Researcher: The target is the flagellar export chaperone FliS from Domibacillus: MNRKQAREMYVQNAIATASPVEMASLLLQESIKCMKKAKVSMEGSNRFEQNLHLKRAQQCIMEIVPFLNEKTKEGQSVSIVYRRINAMLVEANVKSDLVLIDEAERMVSSLYQAWQDSRKPQ

The starting nanobody is: QVQLVESGGGLVQAGGSLRLSCAASGRTSSILNMGWFRQAPGKERDIVAAIFVRIGLAYYADSVKGRFTISRDNAKNTVYLQMNSLKPEDTAVYYCNAKVYRPGSTSLATSWGQGTQVTVSS

A model of the two together, with the target as the first chain:
Amino acid sequence: MNRKQAREMYVQNAIATASPVEMASLLLQESIKCMKKAKVSMEGSNRFEQNLHLKRAQQCIMEIVPFLNEKTKEGQSVSIVYRRINAMLVEANVKSDLVLIDEAERMVSSLYQAWQDSRKPQ
Amino acid sequence: QVQLVESGGGLVQAGGSLRLSCAASGRTSSILNMGWFRQAPGKERDIVAAIFVRIGLAYYADSVKGRFTISRDNAKNTVYLQMNSLKPEDTAVYYCNAKVYRPGSTSLATSWGQGTQVTVSS
């Protein structure tokens, strides 16, 4: 199996699983892509595209919250972080604040790594 | 519970097109993701395409990228698979699939349709 086939099987398995971990990871990756596009739009003073990309990033972030189990301490802690990131993106959009988007992206990247670390084999 | 009903399969010549539909009913507000899988005789069920229904993020297997397009109509709770440039190797039973979250749960539920046959003649 070559590297391209292995990556294709990994992505297909991630999409096909019913795991919250796999779904959250895909959403977090998309939100990062949207934040990067928003920064480019902001640097080019394109308010329409800036708003489009930041709203999409927020949608990806908030899509994860309903399937967190807030009956656990981990679920409660993670839910607070997702809601804070959403508020940061709202503020960054209103103020056209590149620094705040960079900060939000770093936090999302940390969340992504935490989800990846939770996928350890049984 | 979520129920899925597929339609649109059939017999078509190579190079032709078909459009599959999958209508969802029941607890549709809890659907995170819908997709299409296919199974040829003697082979495993493989993902074809999937879409996060509320945000429109779509994924495709490499074998269908550029030829197939997944789309949604949220007002009808229906997902479509437009299949263009069909090849004999696309012959399979196509199954609609939904990943459904349950509030307060750490797992996702999976729903499957009954399947619709697509046959591509050379």
């Amino acid at each position: 199996m070559n590297r391209k086939q292995a990556r294709e099987m990994y992505v297909q398995n991630a999409i096909a699983t019913a795991s919250p971990v796999e779904m959250a990871s895909l959403l977090l990756q998309e939100s990062i892509k949207c934040m990067k596009k928003a920064k480019v739009s902001m640097e080019g003073s394109n308010r329409f595209e800036q708003n489009l990309h930041l709203k999409r990033a927020q949608q990806c972030i908030m899509e994860i919250v309903p399937f967190l189990n807030e009956k656990t301490k981990e679920g409660q802690s993670v839910s607070i972080v997702y809601r804070r990131i959403n508020a940061m993106l709202v503020e960054a959009n209103v103020k056209s604040d590149l620094v705040l988007i960079d900060e939000a992206e770093r936090m999302v990247s940390s969340l992504y790594q935490a989800w990846q670390d939770s996928r350890k084999p049984q | 519970q979520v129920q899925l009903v597929e339609s649109g399969g059939g017999l078509v010549q190579a190079g032709g097109s078909l459009r599959l539909s999958c209508a969802a009913s029941g607890r549709t507000s809890s659907i995170l993701n819908m997709g299409w899988f296919r199974q040829a005789p003697g082979k495993e069920r493989d993902i074809v395409a999937a879409i996060f229904v509320r945000i429109g993020l779509a994924y495709y297997a490499d074998s269908v990228k550029g030829r197939f397009t997944i789309s949604r109509d949220n007002a009808k709770n229906t997902v479509y698979l437009q299949m263009n440039s069909l090849k004999p190797e696309d012959t399979a039973v196509y199954y609609c699939n939904a990943k459904v979250y349950r509030p307060g749960s750490t797992s996702l539920a999976t729903s499957w349709g009954q399947g619709t046959q697509v046959t591509v003649s050379s």

How does it sit?

Modeller: It lies against a largely helical surface. With each chain numbered sequentially, the binder's CDR2 covers target Met23, Leu26 and Leu27, and its Arg54 forms a salt bridge with target Glu63. CDR1 and CDR3 meet around the target's Pro20, Met23, Pro66 and Phe67, while the framework rests on its Ile15 and Ala16. Every structure and every gain, loss or tie here is computed, not measured.

Researcher: What do Asn33Leu, Thr106Ser and Leu108Ile do to the binder?

Modeller: This variant outperforms the start in silico and becomes the template. Leu33 in CDR1 packs against target Met23, which Asn only grazed. In CDR3, Ile108 also reaches that methionine, and Ser106 meets target Asn69. Covering a greasy side chain plausibly helps, though no mutation can be credited alone.

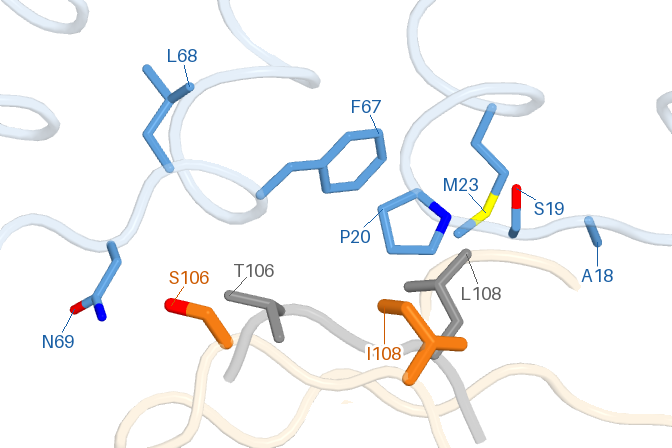
Leu108Ile and Thr106Ser near target Pro20, Met23 and Asn69, with old side chains gray, new ones orange and target residues blue. Each close-up shows one of several predicted models, with close polar atoms joined by dashes; the text follows the consensus of the predictions, so the two can differ.

Researcher: And Ile55Val, in CDR2?

Modeller: It is predicted to bind worse. Valine keeps the backbone hydrogen bond to target Arg56 and the contact with Gln59, but no longer reaches Cys60. Isoleucine's extra carbon seems to improve the fit.

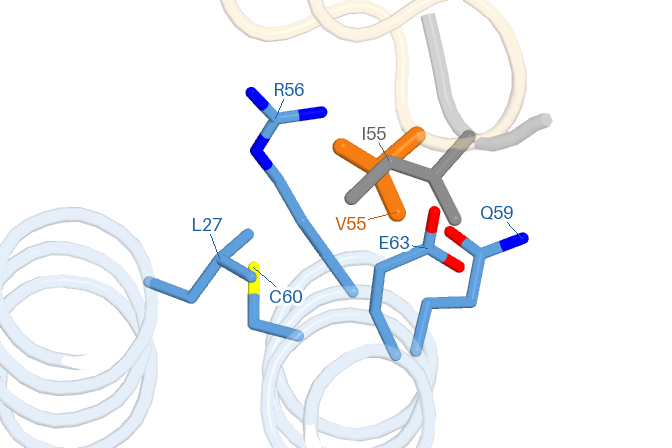
Ile55Val beside target Arg56, Gln59 and Cys60.

Researcher: What about Ile55Leu, Leu57Glu and Ser106Pro?

Modeller: The variant underperforms badly in silico, with no reliable placement on the target. Binder Leu57 lay against target Glu30, so a glutamate there could be repelled, but that is only an inference.

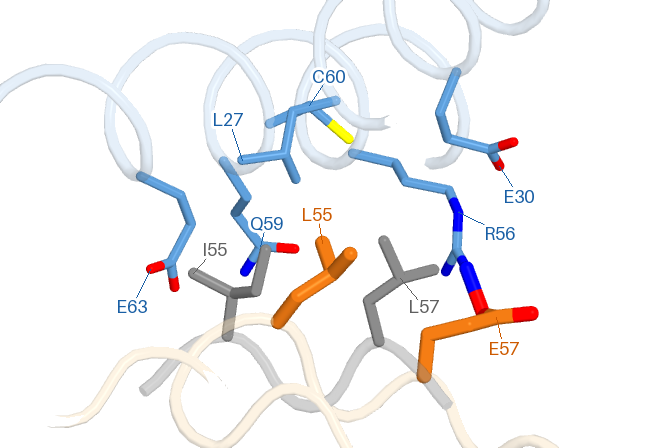
Ile55Leu and Leu57Glu with target Glu30, Arg56 and Gln59.

Researcher: How do Ile55Tyr, Tyr101Ser and Ile108Met fare?

Modeller: Predicted binding is worse. The binder shifts, its Tyr55 moving to target Met62 and Glu63, and Met108 toward target Ala18. Ser101 gives up tyrosine's hold on target Pro66 and Phe67, and the Arg54 salt bridge breaks. The new contacts apparently don't repay those losses.

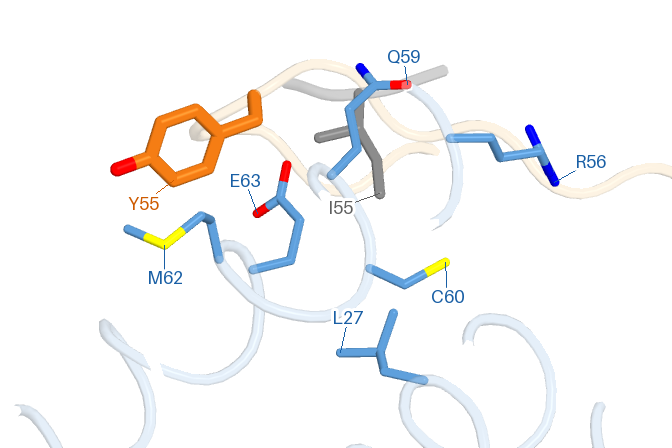
Ile55Tyr among target Gln59, Met62 and Glu63.

Researcher: What happens with Tyr59Gln?

Modeller: It underperforms the template in silico. This CDR2 tyrosine spans target Val11, Ile15 and Leu26, whereas glutamine retains only Ile15. A broad ring probably suits that hydrophobic patch better than a polar amide.

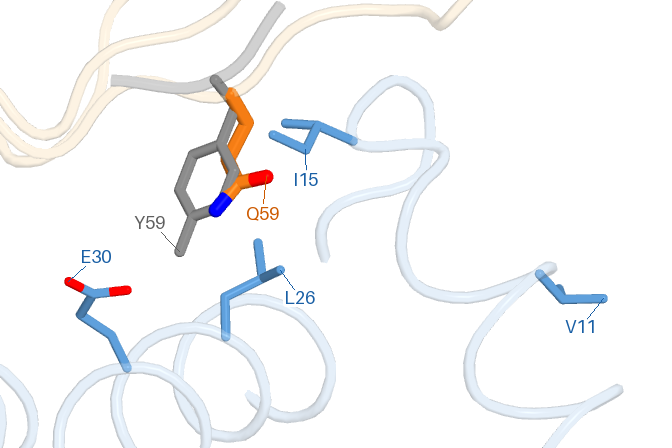
Tyr59Gln facing target Val11, Ile15 and Leu26.

Researcher: And Tyr101Trp, in CDR3?

Modeller: It roughly ties in silico, so the template stays. Tryptophan keeps target Phe67 and adds Pro20, but loses the packing and backbone hydrogen bond at Pro66. The exchange seems to even out.

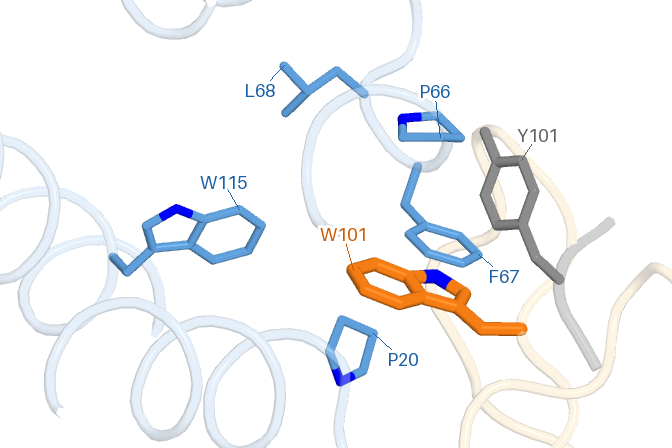
Tyr101Trp near target Pro20, Pro66 and Phe67.

Researcher: What about Tyr101Gln?

Modeller: This one is predicted to bind far better and becomes the template. Glutamine preserves the packing on target Pro66 and the hydrogen bond to its backbone, while releasing Phe67. Binder Asp62 also gains a backbone hydrogen bond to target Gln12. A slimmer donor may fit more easily, though the contacts hardly explain so large a gain.

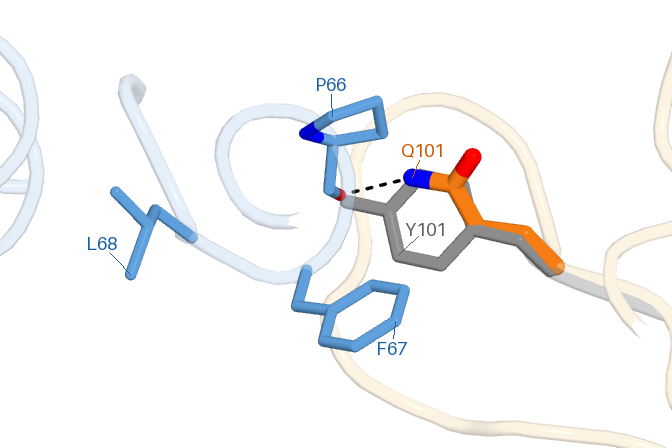
Tyr101Gln beside target Pro66 and Phe67.

Researcher: What comes of Phe52Tyr, Ser105Tyr and Ser106Val?

Modeller: Predicted binding is much worse. Tyr52 keeps phenylalanine's packing and hydrogen-bonds to the backbone of target Met23, Val106 settles against target Pro20 and Phe67 through Asn69, and Tyr105 finds no lasting partner. However, the framework's Ile47 leaves target Ala16, and the new bond from Asp62 disappears. Added loop contacts may come at the framework's expense.

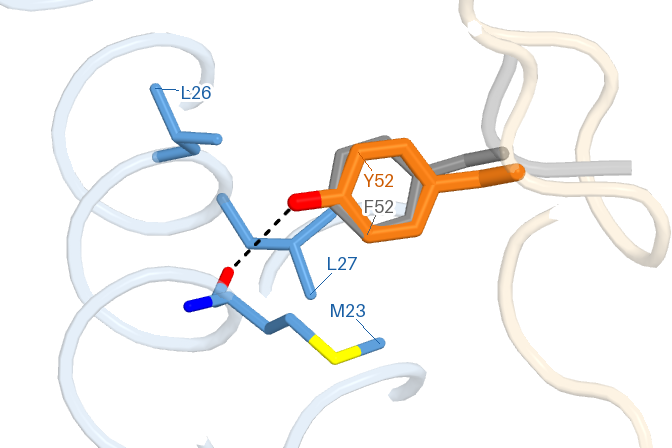
Phe52Tyr against target Met23, Leu26 and Leu27.

Researcher: And Phe52Leu, Arg54Lys and Leu57Gly?

Modeller: They underperform by a wide margin in silico. All three trim CDR2: Leu52 loses target Met23, Lys54 keeps the salt bridge to target Glu63 without arginine's packing, and Gly57 largely abandons target Glu30 and Arg56. Charge pairing alone seems insufficient when the surrounding packing thins.

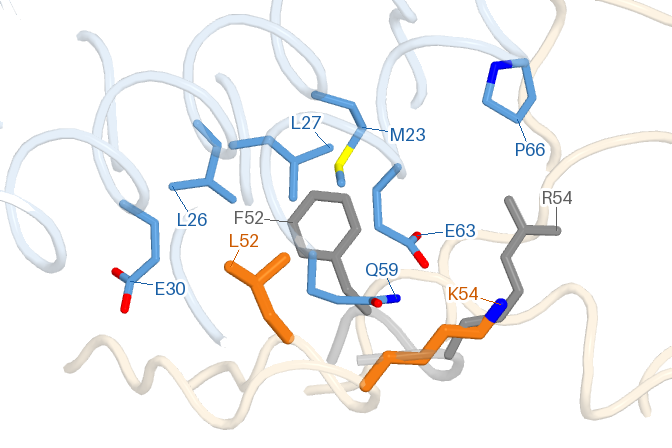
Phe52Leu and Arg54Lys near target Met23, Leu27 and Glu63.

Researcher: How about Leu33Thr, Ser106Thr and Ile108Leu?

Modeller: The variant is predicted to bind far worse. Thr33 only brushes target Met23, Thr106 remains peripheral, and residue 108 moves from target Pro20 and Met23 to Pro66 and Phe67. The binder shifts, pulling its framework off target Ile15 and Ala16. Weaker cover of Met23 may be responsible.

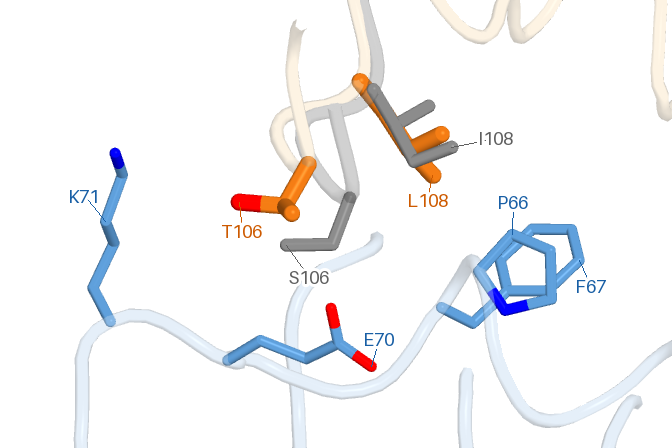
Ile108Leu and Ser106Thr near target Pro66, Phe67 and Lys71, with the old binder laid onto the new pose.

Researcher: What does Ser105Thr do?

Modeller: Predicted binding is essentially unchanged, and the template stays. Either side chain merely skims target Pro66 from CDR3, so the added methyl has little to act on.

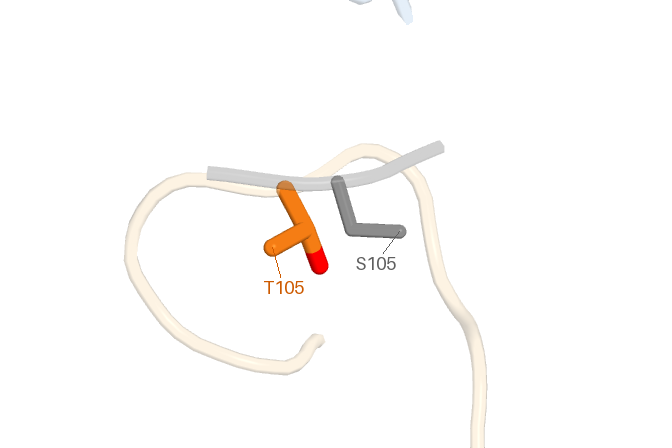
Ser105Thr, with no target residue close enough to draw.

Researcher: And Leu32Asn, Ile108Leu and Ala109Ser?

Modeller: Together they outperform the template in silico and are carried forward. Asn32 still meets target Phe67, Leu108 covers target Pro20 and Met23 as isoleucine did, and residue 109 stays off the interface. Binder Ala61 gains contact with target Gln12, but such small differences leave the improvement largely unexplained.

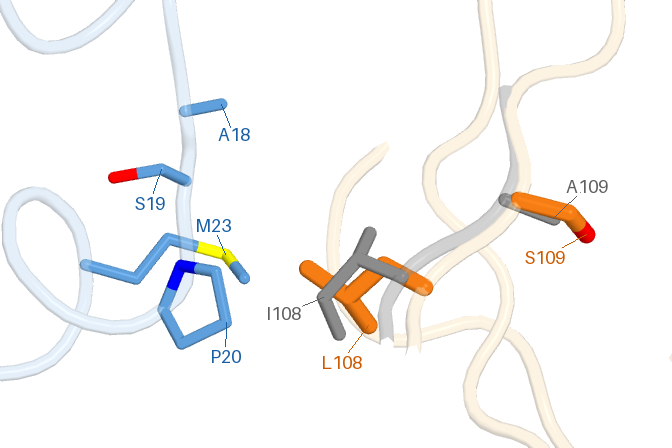
Ile108Leu and Ala109Ser near target Pro20 and Met23.

Researcher: What about Leu33Phe, Ile55Val and Gly104Asn?

Modeller: The predicted binding is far worse. Phe33 still contacts target Met23, Val55 falls short of target Glu63, and Asn104 loses glycine's faint contact with target Asn69 and Lys71. Valine was unfavorable alone, while ring bulk or lost CDR3 flexibility might add to the cost.

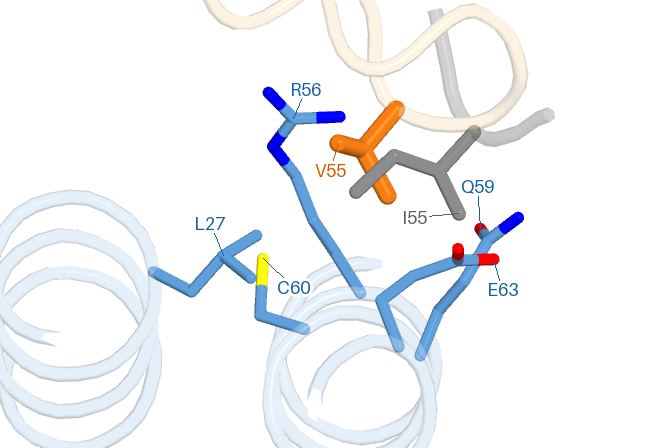
Ile55Val beside target Gln59, Cys60 and Glu63.

Researcher: How do Asn32Tyr, Lys99Gln and Gln101Tyr compare?

Modeller: They underperform heavily in silico, and no dependable pose emerges. The replaced residues touched the target's Phe67, Ala18 and Pro66, respectively. The variant undoes the favorable glutamine at 101, and its two new rings could crowd the same region.

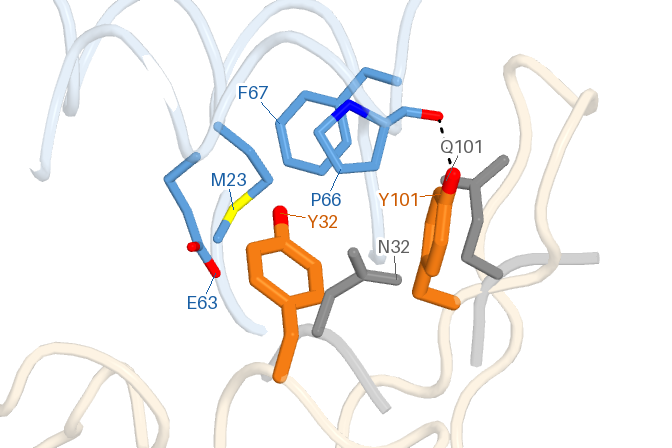
Gln101Tyr and Asn32Tyr with target Pro66 and Phe67.

Researcher: And Phe52Leu, Gly56Glu and Gly104Trp?

Modeller: This variant is predicted to bind much worse, and its placement is uncertain. It removes the ring that covered target Met23 and Leu27, along with two glycines at the interface's edge. Those may permit turns that larger residues strain, but the causes can't be separated.

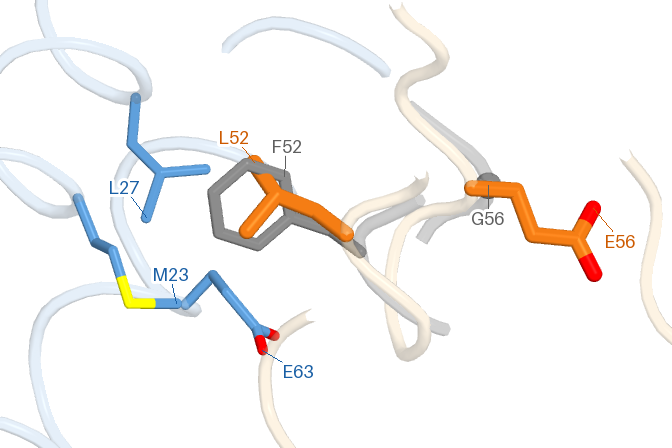
Phe52Leu and Gly56Glu with target Met23, Leu27 and Glu63.

Researcher: What happens with Leu33His?

Modeller: It falls far below the template in predicted binding. Histidine still touches target Met23, adds Phe67 and hydrogen-bonds to Ser19, but the binder shifts, its Phe37 leaving target Ala16 and its Ile47 leaving Ile15. A polar ring seems a poor substitute for leucine in this hydrophobic spot.

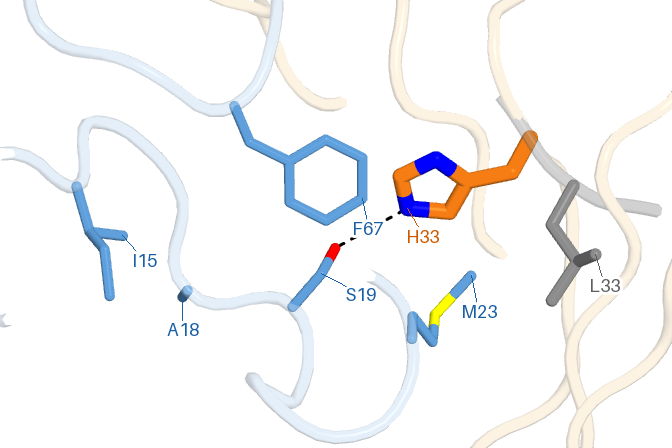
Leu33His among target Ser19, Met23 and Phe67.

Researcher: And Ser106Phe?

Modeller: It underperforms in silico. The ring packs against target Pro20, Phe67 and Trp115, where serine made only glancing contacts. Yet binder Gln101 loses its packing on target Pro66, and binder Ala61 leaves target Gln12, suggesting that the bulk unsettles the fit elsewhere.

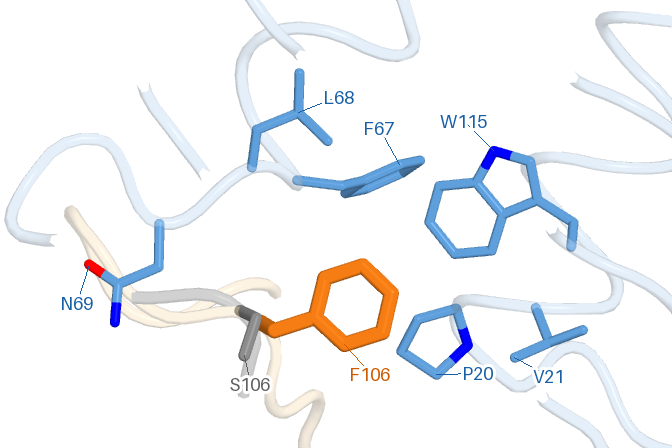
Ser106Phe near target Pro20, Phe67 and Trp115.

Researcher: What about Leu33Met, Arg54Tyr and Gly104Ser?

Modeller: The variant is predicted to bind far worse. Met33 keeps target Met23 and Ser104 makes no stable contact, while neutral Tyr54 cannot form arginine's salt bridge with target Glu63. That loss is a likely contributor, though it isn't isolated.

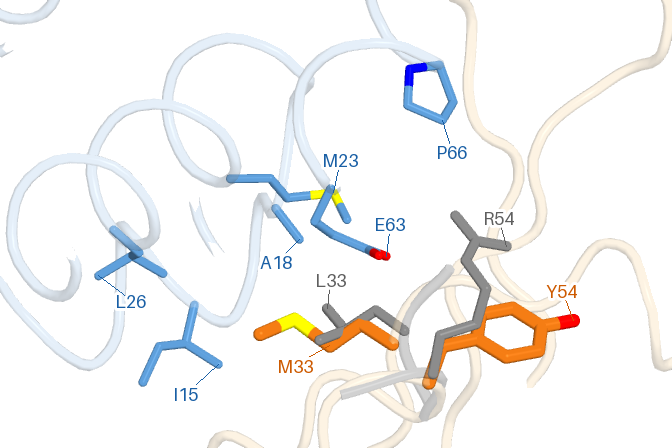
Leu33Met and Arg54Tyr near target Met23 and Glu63.

Researcher: Which design comes out best overall?

Modeller: The template carrying Leu32Asn, Asn33Leu, Tyr101Gln, Thr106Ser and Ala109Ser, with residue 108 back to leucine. It far outperforms the start in silico, and its interface is predicted with confidence.

Its sequence is: QVQLVESGGGLVQAGGSLRLSCAASGRTSSINLMGWFRQAPGKERDIVAAIFVRIGLAYYADSVKGRFTISRDNAKNTVYLQMNSLKPEDTAVYYCNAKVQRPGSSSLSTSWGQGTQVTVSS

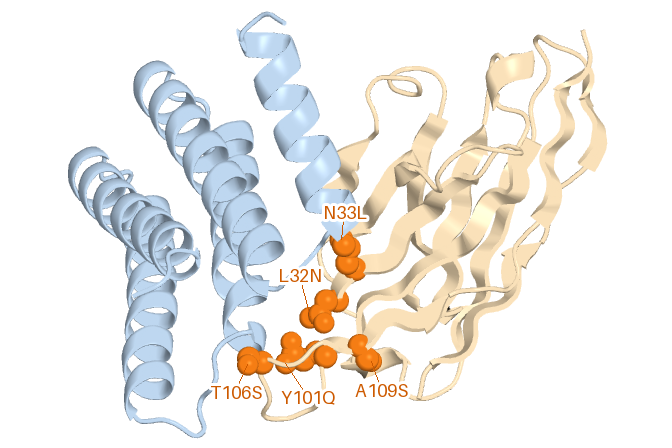
The whole final complex, with the target pale blue, the binder pale orange and side chains that differ from the start as orange spheres.

Researcher: So what does this target want from a binder?

Modeller: The predictions favor hydrophobic cover of the target's Pro20, Met23 and Leu27, supplied by binder Leu33, Phe52 and leucine or isoleucine at 108. They favor Tyr59 across the target's Val11, Ile15 and Leu26, Ile55 against its Gln59 and Cys60, and framework Phe37 and Ile47 seated at its Ile15 and Ala16. The preferred polar partners are binder Gln101 for the backbone of target Pro66, and Arg54 for target Glu63.

Single mutations argue against histidine at binder position 33, valine at 55, glutamine at 59 and phenylalanine at 106. Combined mutations suggest, less firmly, that one should avoid trimming CDR2, placing an acid opposite target Glu30 or replacing the binder's glycines at 56 and 104. Above all, the predictions disfavor new contacts that dislodge the existing ones.